# A Minibinder for a CsgH-like Domain

The target is a CsgH-like domain-containing protein from Devosiaceae, and the sequence used here may be one domain of it. All the structures and all the gains and losses below were computed by a model; none was measured in an experiment.

Target sequence: MNCDIVKVETPSSIELVGKVSSSEPAEGSYHFVIEKQGPSGRSDITQSGDFLIGAGDGEEEVGRVTLDMDPSAFYVAHLVIEWNGGEIDCRYDSRN

The site lies mainly on two stretches of strand, R42 to D50 and E61 to D68, with Y30 and K36 on neighboring strands and S40 and G41 in a loop. Its surface is mixed. Acidic D44, D50, E61 and D68 sit among basic K36, R42 and R64, while I45, V62, V65 and L67 are greasy.

The binder is an 80-residue minibinder.

Starting design: QKKYKIKIKFDEKTKKLKYKDFENYARYVKLKKKPEALKVGDQTIDFNPPETIVSFDSKENAEKFLKEFEKALEEFKKKQ

Predicted starting complex, target first:
Amino acid sequence: MNCDIVKVETPSSIELVGKVSSSEPAEGSYHFVIEKQGPSGRSDITQSGDFLIGAGDGEEEVGRVTLDMDPSAFYVAHLVIEWNGGEIDCRYDSRN
Amino acid sequence: QKKYKIKIKFDEKTKKLKYKDFENYARYVKLKKKPEALKVGDQTIDFNPPETIVSFDSKENAEKFLKEFEKALEEFKKKQ
Repeated sequence: MNCDIVKVETPSSIELVGKVSSSEPAEGSYHFVIEKQGPSGRSDITQSGDFLIGAGDGEEEVGRVTLDMDPSAFYVAHLVIEWNGGEIDCRYDSRN
Repeated sequence: QKKYKIKIKFDEKTKKLKYKDFENYARYVKLKKKPEALKVGDQTIDFNPPETIVSFDSKENAEKFLKEFEKALEEFKKKQ
């Protein structure tokens, strides 16, 4: 079981996409949090749900958050994946 | 630190959208179909996840978001 957070950026927007992958069929739950911090304060958005990876699929999208680009802000994301085999997480930080 | 949360859920079976403001006041809107992604302030709200929570560290920003969310939702409702 693996997770990843993929950034897609345009001049006007930032999009963060959560991914979960497995070499074997699996099902579980996800919790995807994106935090924006800037001069005007902090906000976050949380998406939660379930996932199912079937035989041969390998990878599933488990969240997608789109925000206006703000050059004065930075973004931190955290994806938590839970299934019968345990728990994993991955992080994204726009300052890195 | 104090957070002002707005919880948003869309039930695909009943076509009801429920949202709860940071004072726990719940509102319900019956729709004909799941909304397409809605632009609300600096965010795009997607209804594919069963639950979305938006949080702010300021009451003013949460109030602004809620007002803009209701406006976007009303516009969608008019167009269905």

In the starting model, binder strands 5 and 6 lay against the target and made backbone hydrogen bonds to it. On strand 6, binder E51, I53 and S55 paired this way with target S48, T46 and D44, and the adjoining loop residue D57 paired with R42. T44 on strand 5 paired with T66, and the loop residue D42 with D68. Salt bridges joined binder K3 to target D44, K39 to D68, and D42 to K36.

1. The first round made one replacement, P50D, on binder strand 6. Predicted affinity rose, and the new design became the parent. P50 had packed on target S48 and G49. D50 still packed on G49 and added a backbone-to-backbone hydrogen bond with S48, although it also sat near the target's own D50, a like charge. Proline is poorly suited to backbone hydrogen bonding, so the new bond probably outweighed the repulsion.

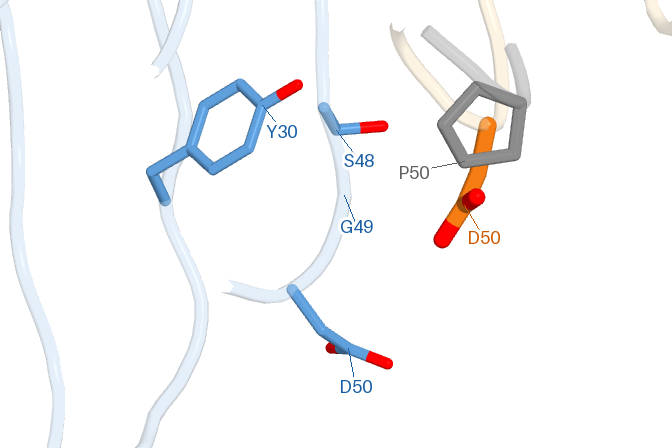
P50D in the binder, with the old side chain in gray, the new one in orange and target residues Y30, S48, G49 and D50 in blue. These views use one predicted model apiece and draw its polar contacts as dashes; the text counts only contacts that most of the models share.

2. Two replacements came together in this round, D50N on strand 6 and D57N in the loop after it. The variant was far inferior by the score, and the parent stayed. Binder N50 kept its contacts with S48 and G49 and even gained a hydrogen bond to the target's D50. N57 kept its hydrogen bonds to R42 but no longer packed on G41. Losing a negative charge beside the positive R42 may have hurt, but the contacts do not account for so large a fall, and the two replacements cannot be separated.

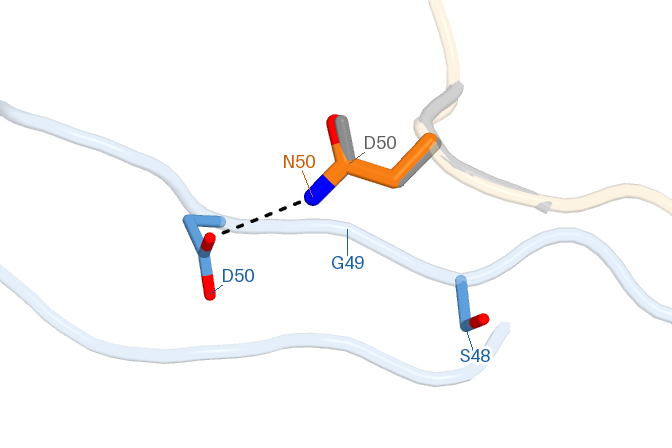
D50N in the binder, beside target residues S48, G49 and D50.

3. N24G on strand 3 and K34R in a loop were both placed away from the interface. Predicted affinity fell, and the parent was kept. Neither position had a steady contact with the target before or after. Elsewhere, the backbone of binder D46 gained a hydrogen bond to target Q47, while its side chain came near E61, a like charge. Glycine is more flexible than asparagine and may have loosened the strand, but the contacts do not explain the result.

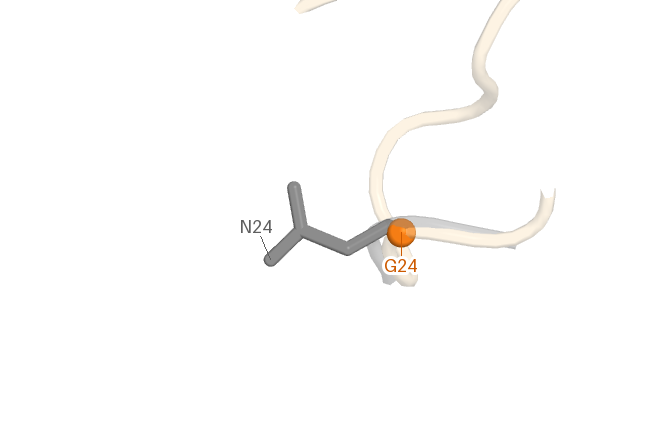
N24G in the binder, at a position with no target residue close enough to be drawn.

4. Here P49V, in the loop before strand 6, was paired with D50K. The pair was superior by the score and became the parent. V49 packed on target Q47, as P49 had. K50 kept the backbone bond to S48 and the packing on G49, and it formed a salt bridge with the target's D50 where two acids had faced each other. That exchange of repulsion for attraction may have helped, though V49 could have contributed too.

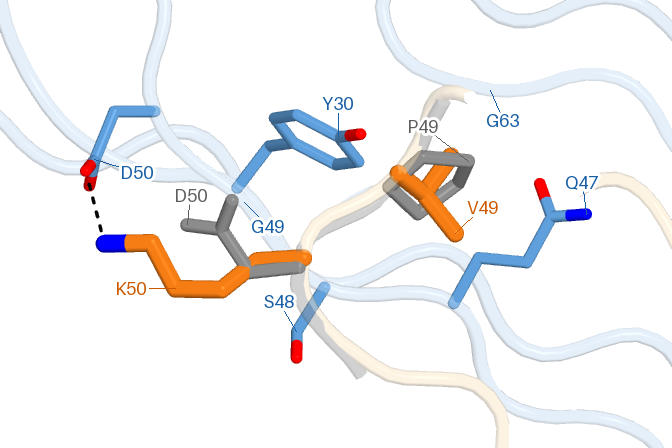
D50K and P49V in the binder, near target residues Y30, Q47, S48, G49, D50 and G63.

5. The replacements were K3M, in a loop near the start of the chain, and I45L on strand 5. Predicted affinity rose again, and this design was carried forward. K3 had made a salt bridge with target D44; M3 gave that up and packed on R42 instead. Position 45 had no steady target contact with either residue, while neighboring T44 began to pack on T66. An uncharged side chain may simply sit more easily than lysine beside the positive R42.

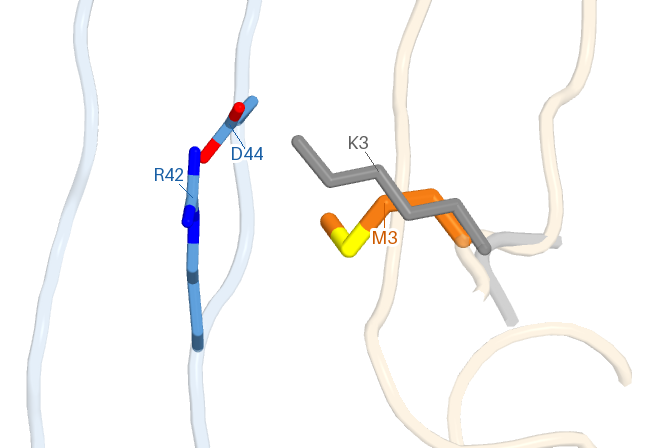
K3M in the binder, with target residues R42 and D44.

6. This round combined M3K, a return to the original lysine, with K50P, a return to the original proline. The result was far inferior by the score, so the parent was unchanged. K3 lost the packing on R42 and found no steady contact in its place. P50 still packed on G49 but lost both the backbone bond to S48 and the salt bridge with the target's D50. Binder S55 gained a hydrogen bond to D44. Proline's poor fit for backbone bonding is a likely part of the fall, but M3K may share in it.

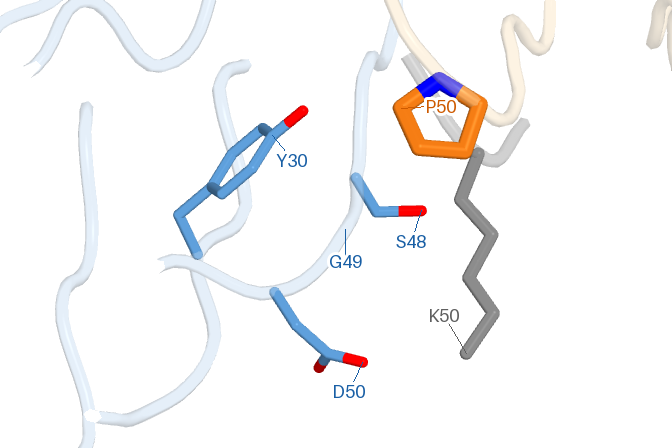
K50P in the binder, with target residues Y30, S48, G49 and D50.

7. Three replacements were made together: D42Y in a loop, and K50R and E51A on strand 6. Predicted affinity fell steeply, and the parent held. In the parent, D42 bridged to target K36 and bonded through its backbone to D68, while K50 and E51 both paired with S48. The model could not place this variant reliably on the target, so its contacts cannot be compared. Tyrosine is much bulkier than aspartate and may not have fitted at position 42, but no single replacement can be blamed.

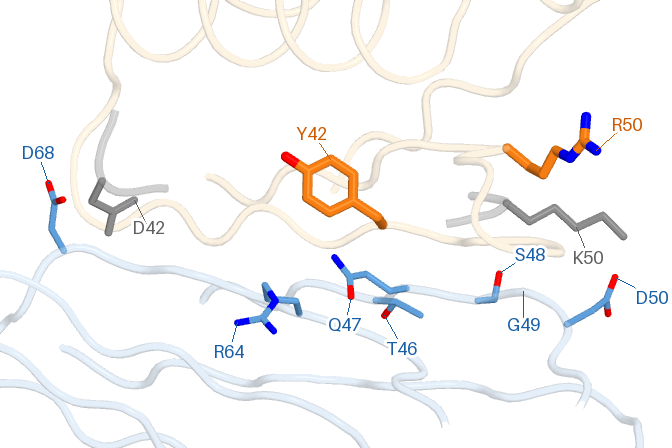
D42Y and K50R in the binder, laid onto the earlier design's pose, near target residues T46, Q47, S48, G49, D50, R64 and D68.

8. I53V, in the middle of strand 6, was tried alone. It left predicted affinity about level, and the parent was retained. Both residues made the same backbone-to-backbone hydrogen bond with target T46. Isoleucine and valine are similar greasy side chains, which probably explains why the exchange mattered so little.

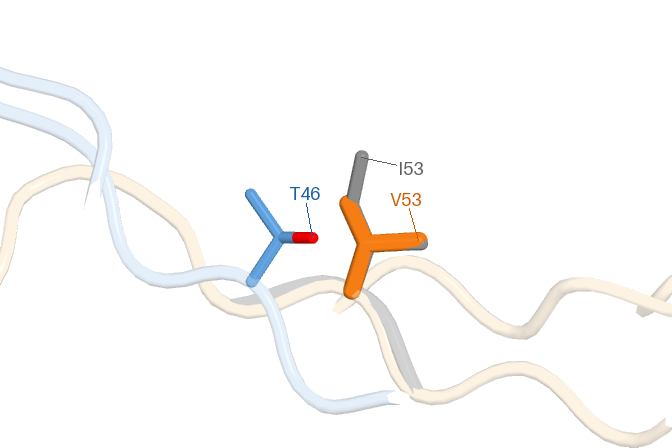
I53V in the binder, beside target residue T46.

9. Y25K on strand 3 was joined by Q43I on strand 5. The variant was superior by the score and became the parent. Position 25 had no steady contact with the target in either form. Q43 had packed on target I45 and L67, and I43 packed on the same two residues. Removing a polar amide from beside two greasy side chains may have helped, although Y25K cannot be ruled out as a contributor.

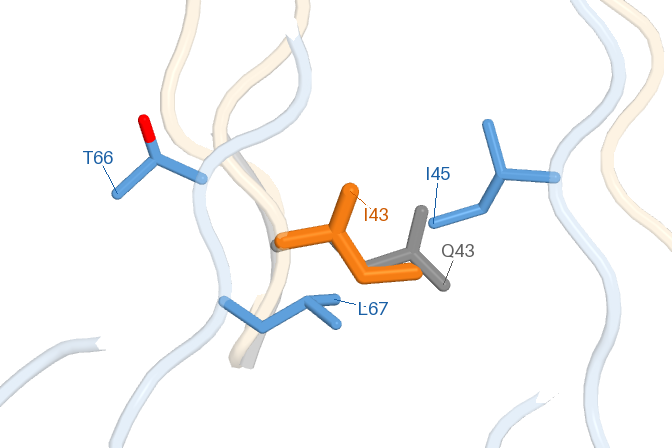
Q43I in the binder, with target residues I45, T66 and L67.

10. M3K appeared again, this time with K50D. Predicted affinity fell, and the parent stayed in place. K3 recovered its salt bridge with target D44 but lost the packing on R42. D50 kept its contacts with S48 and G49 but gave up the salt bridge, leaving two acids close together. Binder V49, T52 and V54 gained packing on Y30, Q47 and I45 respectively, which did not rescue the score. Lysine's charge near R42 may again have counted against it, but the change at position 50 is an equal suspect.

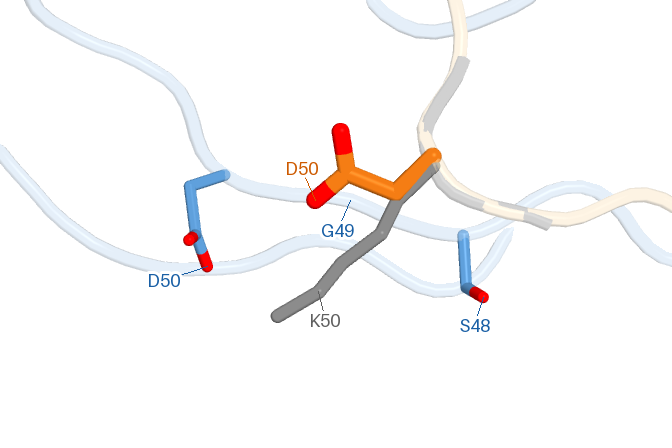
K50D in the binder, near target residues S48, G49 and D50.

11. I43T was a single replacement on strand 5. It made no real difference to predicted affinity, and the parent was kept. T43 packed on target L67 but no longer on I45, which binder V54 now covered. T44 lost its packing on T66. Threonine is smaller than isoleucine but still partly greasy, which may be enough at this position.

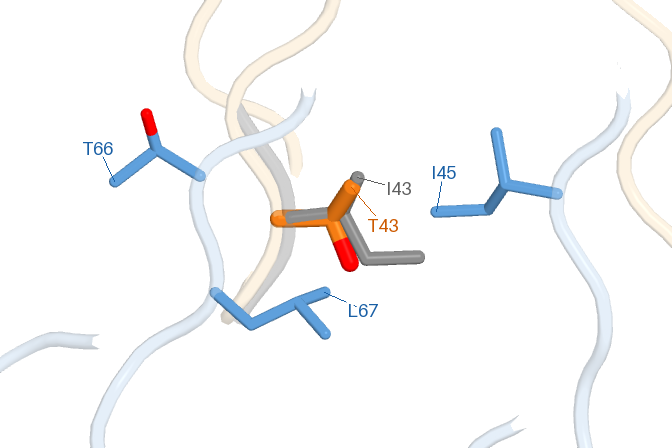
I43T in the binder, with target residues I45, T66 and L67.

12. K5P on strand 1, D46G on strand 5 and K50D on strand 6 were introduced together. Predicted affinity rose, and the variant became the parent. Position 5 had no steady contact either way. D46 had sat near target E61, a like charge; G46 made backbone hydrogen bonds with Q47 and R64. D50 kept its contacts with S48 and G49, and its side chain now bonded to the backbone of the target's D50, though the two acids were still close. V49 also reached Y30, and T52 bonded to and packed on Q47. Removing the negative charge near E61 is a plausible source of the gain, but the three replacements were never separated.

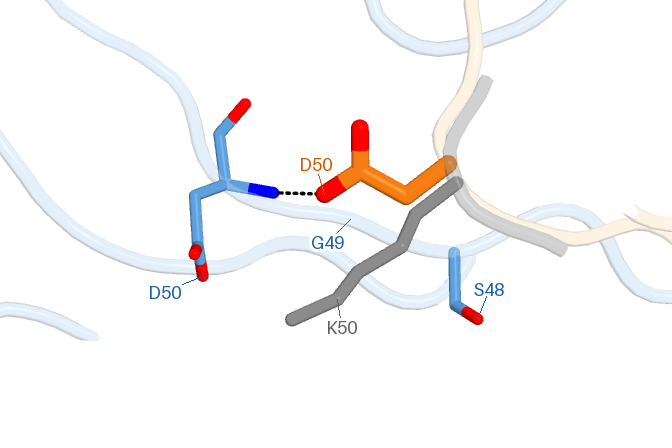
K50D in the binder, in the setting of this round, with target residues S48, G49 and D50.

13. K30G on strand 3 was combined with V49P in the loop before strand 6. The pair was inferior by the score, and the parent remained. K30 had no steady target contact. P49 still packed on Q47 but lost Y30, so valine's extra contact may have been worth something. Changes also appeared farther off: the salt bridges from binder K39 to D68 and from D42 to K36 were lost, as was T44's packing on T66, while N48 gained a hydrogen bond to E61.

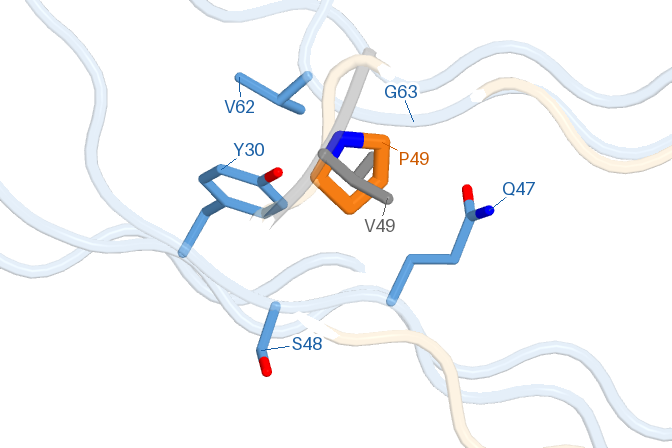
V49P in the binder, near target residues Y30, Q47, S48, V62 and G63.

14. The replacements were D42T in the loop before strand 5, with E51Q and I53M on strand 6. Predicted affinity was essentially unchanged, and the parent was not replaced. T42 kept the backbone bond and packing with target D68 but lost the salt bridge to K36. Q51 kept its backbone bond to S48 and added a side-chain hydrogen bond and packing there. M53 still paired with T46. The gains at Q51 may have offset the lost charge pair.

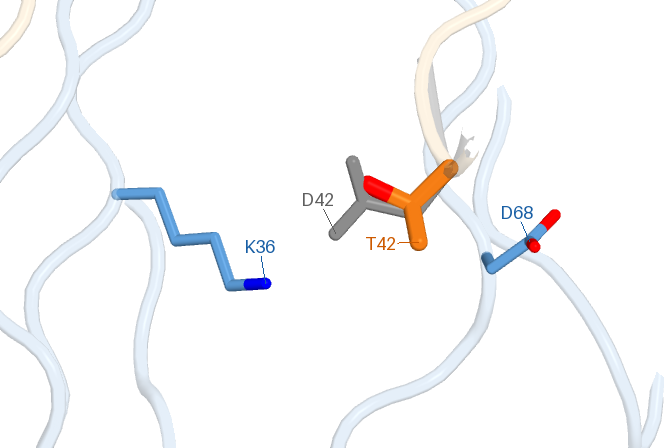
D42T in the binder, with target residues K36 and D68.

15. G41P, in a loop, was paired with D50P on strand 6. Predicted affinity fell, and the parent stood. Position 41 only grazed target D68 in either form. P50 kept its packing on G49 but lost its hydrogen bonds to S48 and to the target's D50. G46 also lost its bonds with Q47 and R64, and D42 its salt bridge with K36. Proline's weakness in backbone bonding is again a likely factor, though G41P may have added to the loss.

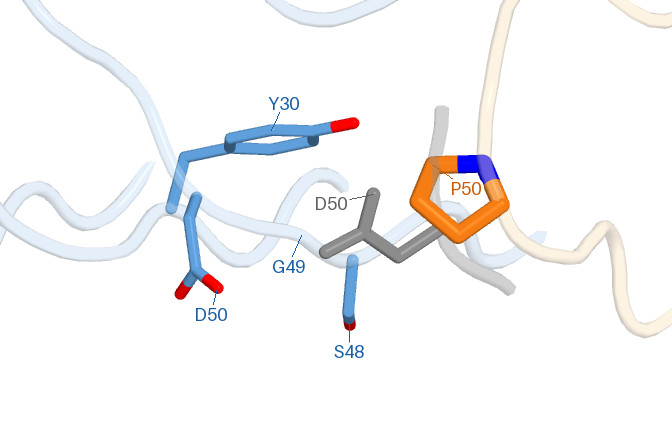
D50P in the binder, with target residues Y30, S48, G49 and D50.

16. Q1S, at the start of the chain, came with F56H on strand 6. The score barely moved, and the parent was kept. Q1 had brushed against target R42, and S1 had no steady contact. H56 packed on S43 as F56 had, perhaps because both are flat aromatic rings. I43 lost its packing on L67.

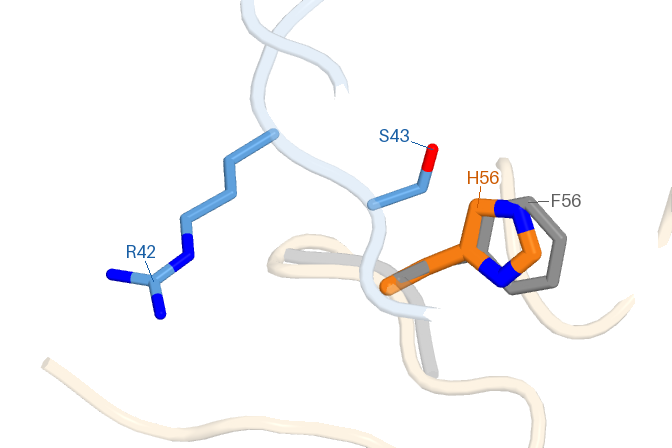
F56H in the binder, near target residues R42 and S43.

The best design overall was the one made in round 12. It was far superior to the starting design by the score, and its modelled interface was confident. It differs from the start by K3M, K5P, Y25K, Q43I, I45L, D46G, P49V and P50D.

Final design: QKMYPIKIKFDEKTKKLKYKDFENKARYVKLKKKPEALKVGDITLGFNVDETIVSFDSKENAEKFLKEFEKALEEFKKKQ

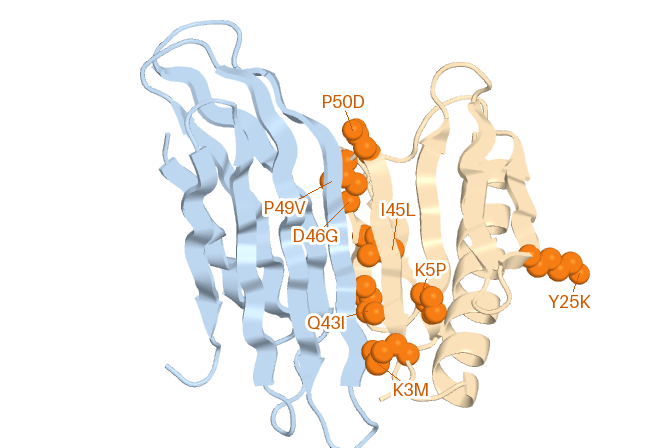
The whole final complex, with the target in pale blue, the binder in pale orange and the side chains that differ from the start as orange spheres.

What this target wants, as far as the predictions go, is a binder whose strands 5 and 6 bond along its own strands through their backbones. Positions 44, 46, 50, 51, 53 and 55 carry that pairing, with loop positions 42 and 57 beside them.

Position 50 gives the clearest lesson. The predictions favor a residue that can keep the backbone bond to target S48, and they disfavor proline: replacing it alone helped, and both rounds that restored it fell. Whether aspartate or lysine is better there is unsettled, since the answer changed with the accompanying replacements.

The other lessons are more tentative. Position 3 seems to want an uncharged, greasy side chain beside R42 rather than lysine. Position 43 accepts isoleucine or threonine over I45 and L67. Position 49 leans toward valine over proline, and position 46 toward glycine over an acid near E61. Position 53 accepts similar greasy residues, and position 56 accepts either aromatic ring tried. Threonine was tolerated at position 42, while the round with bulky tyrosine there failed badly. Aspartate at position 57, beside R42, is best left alone until D57N has been tested by itself.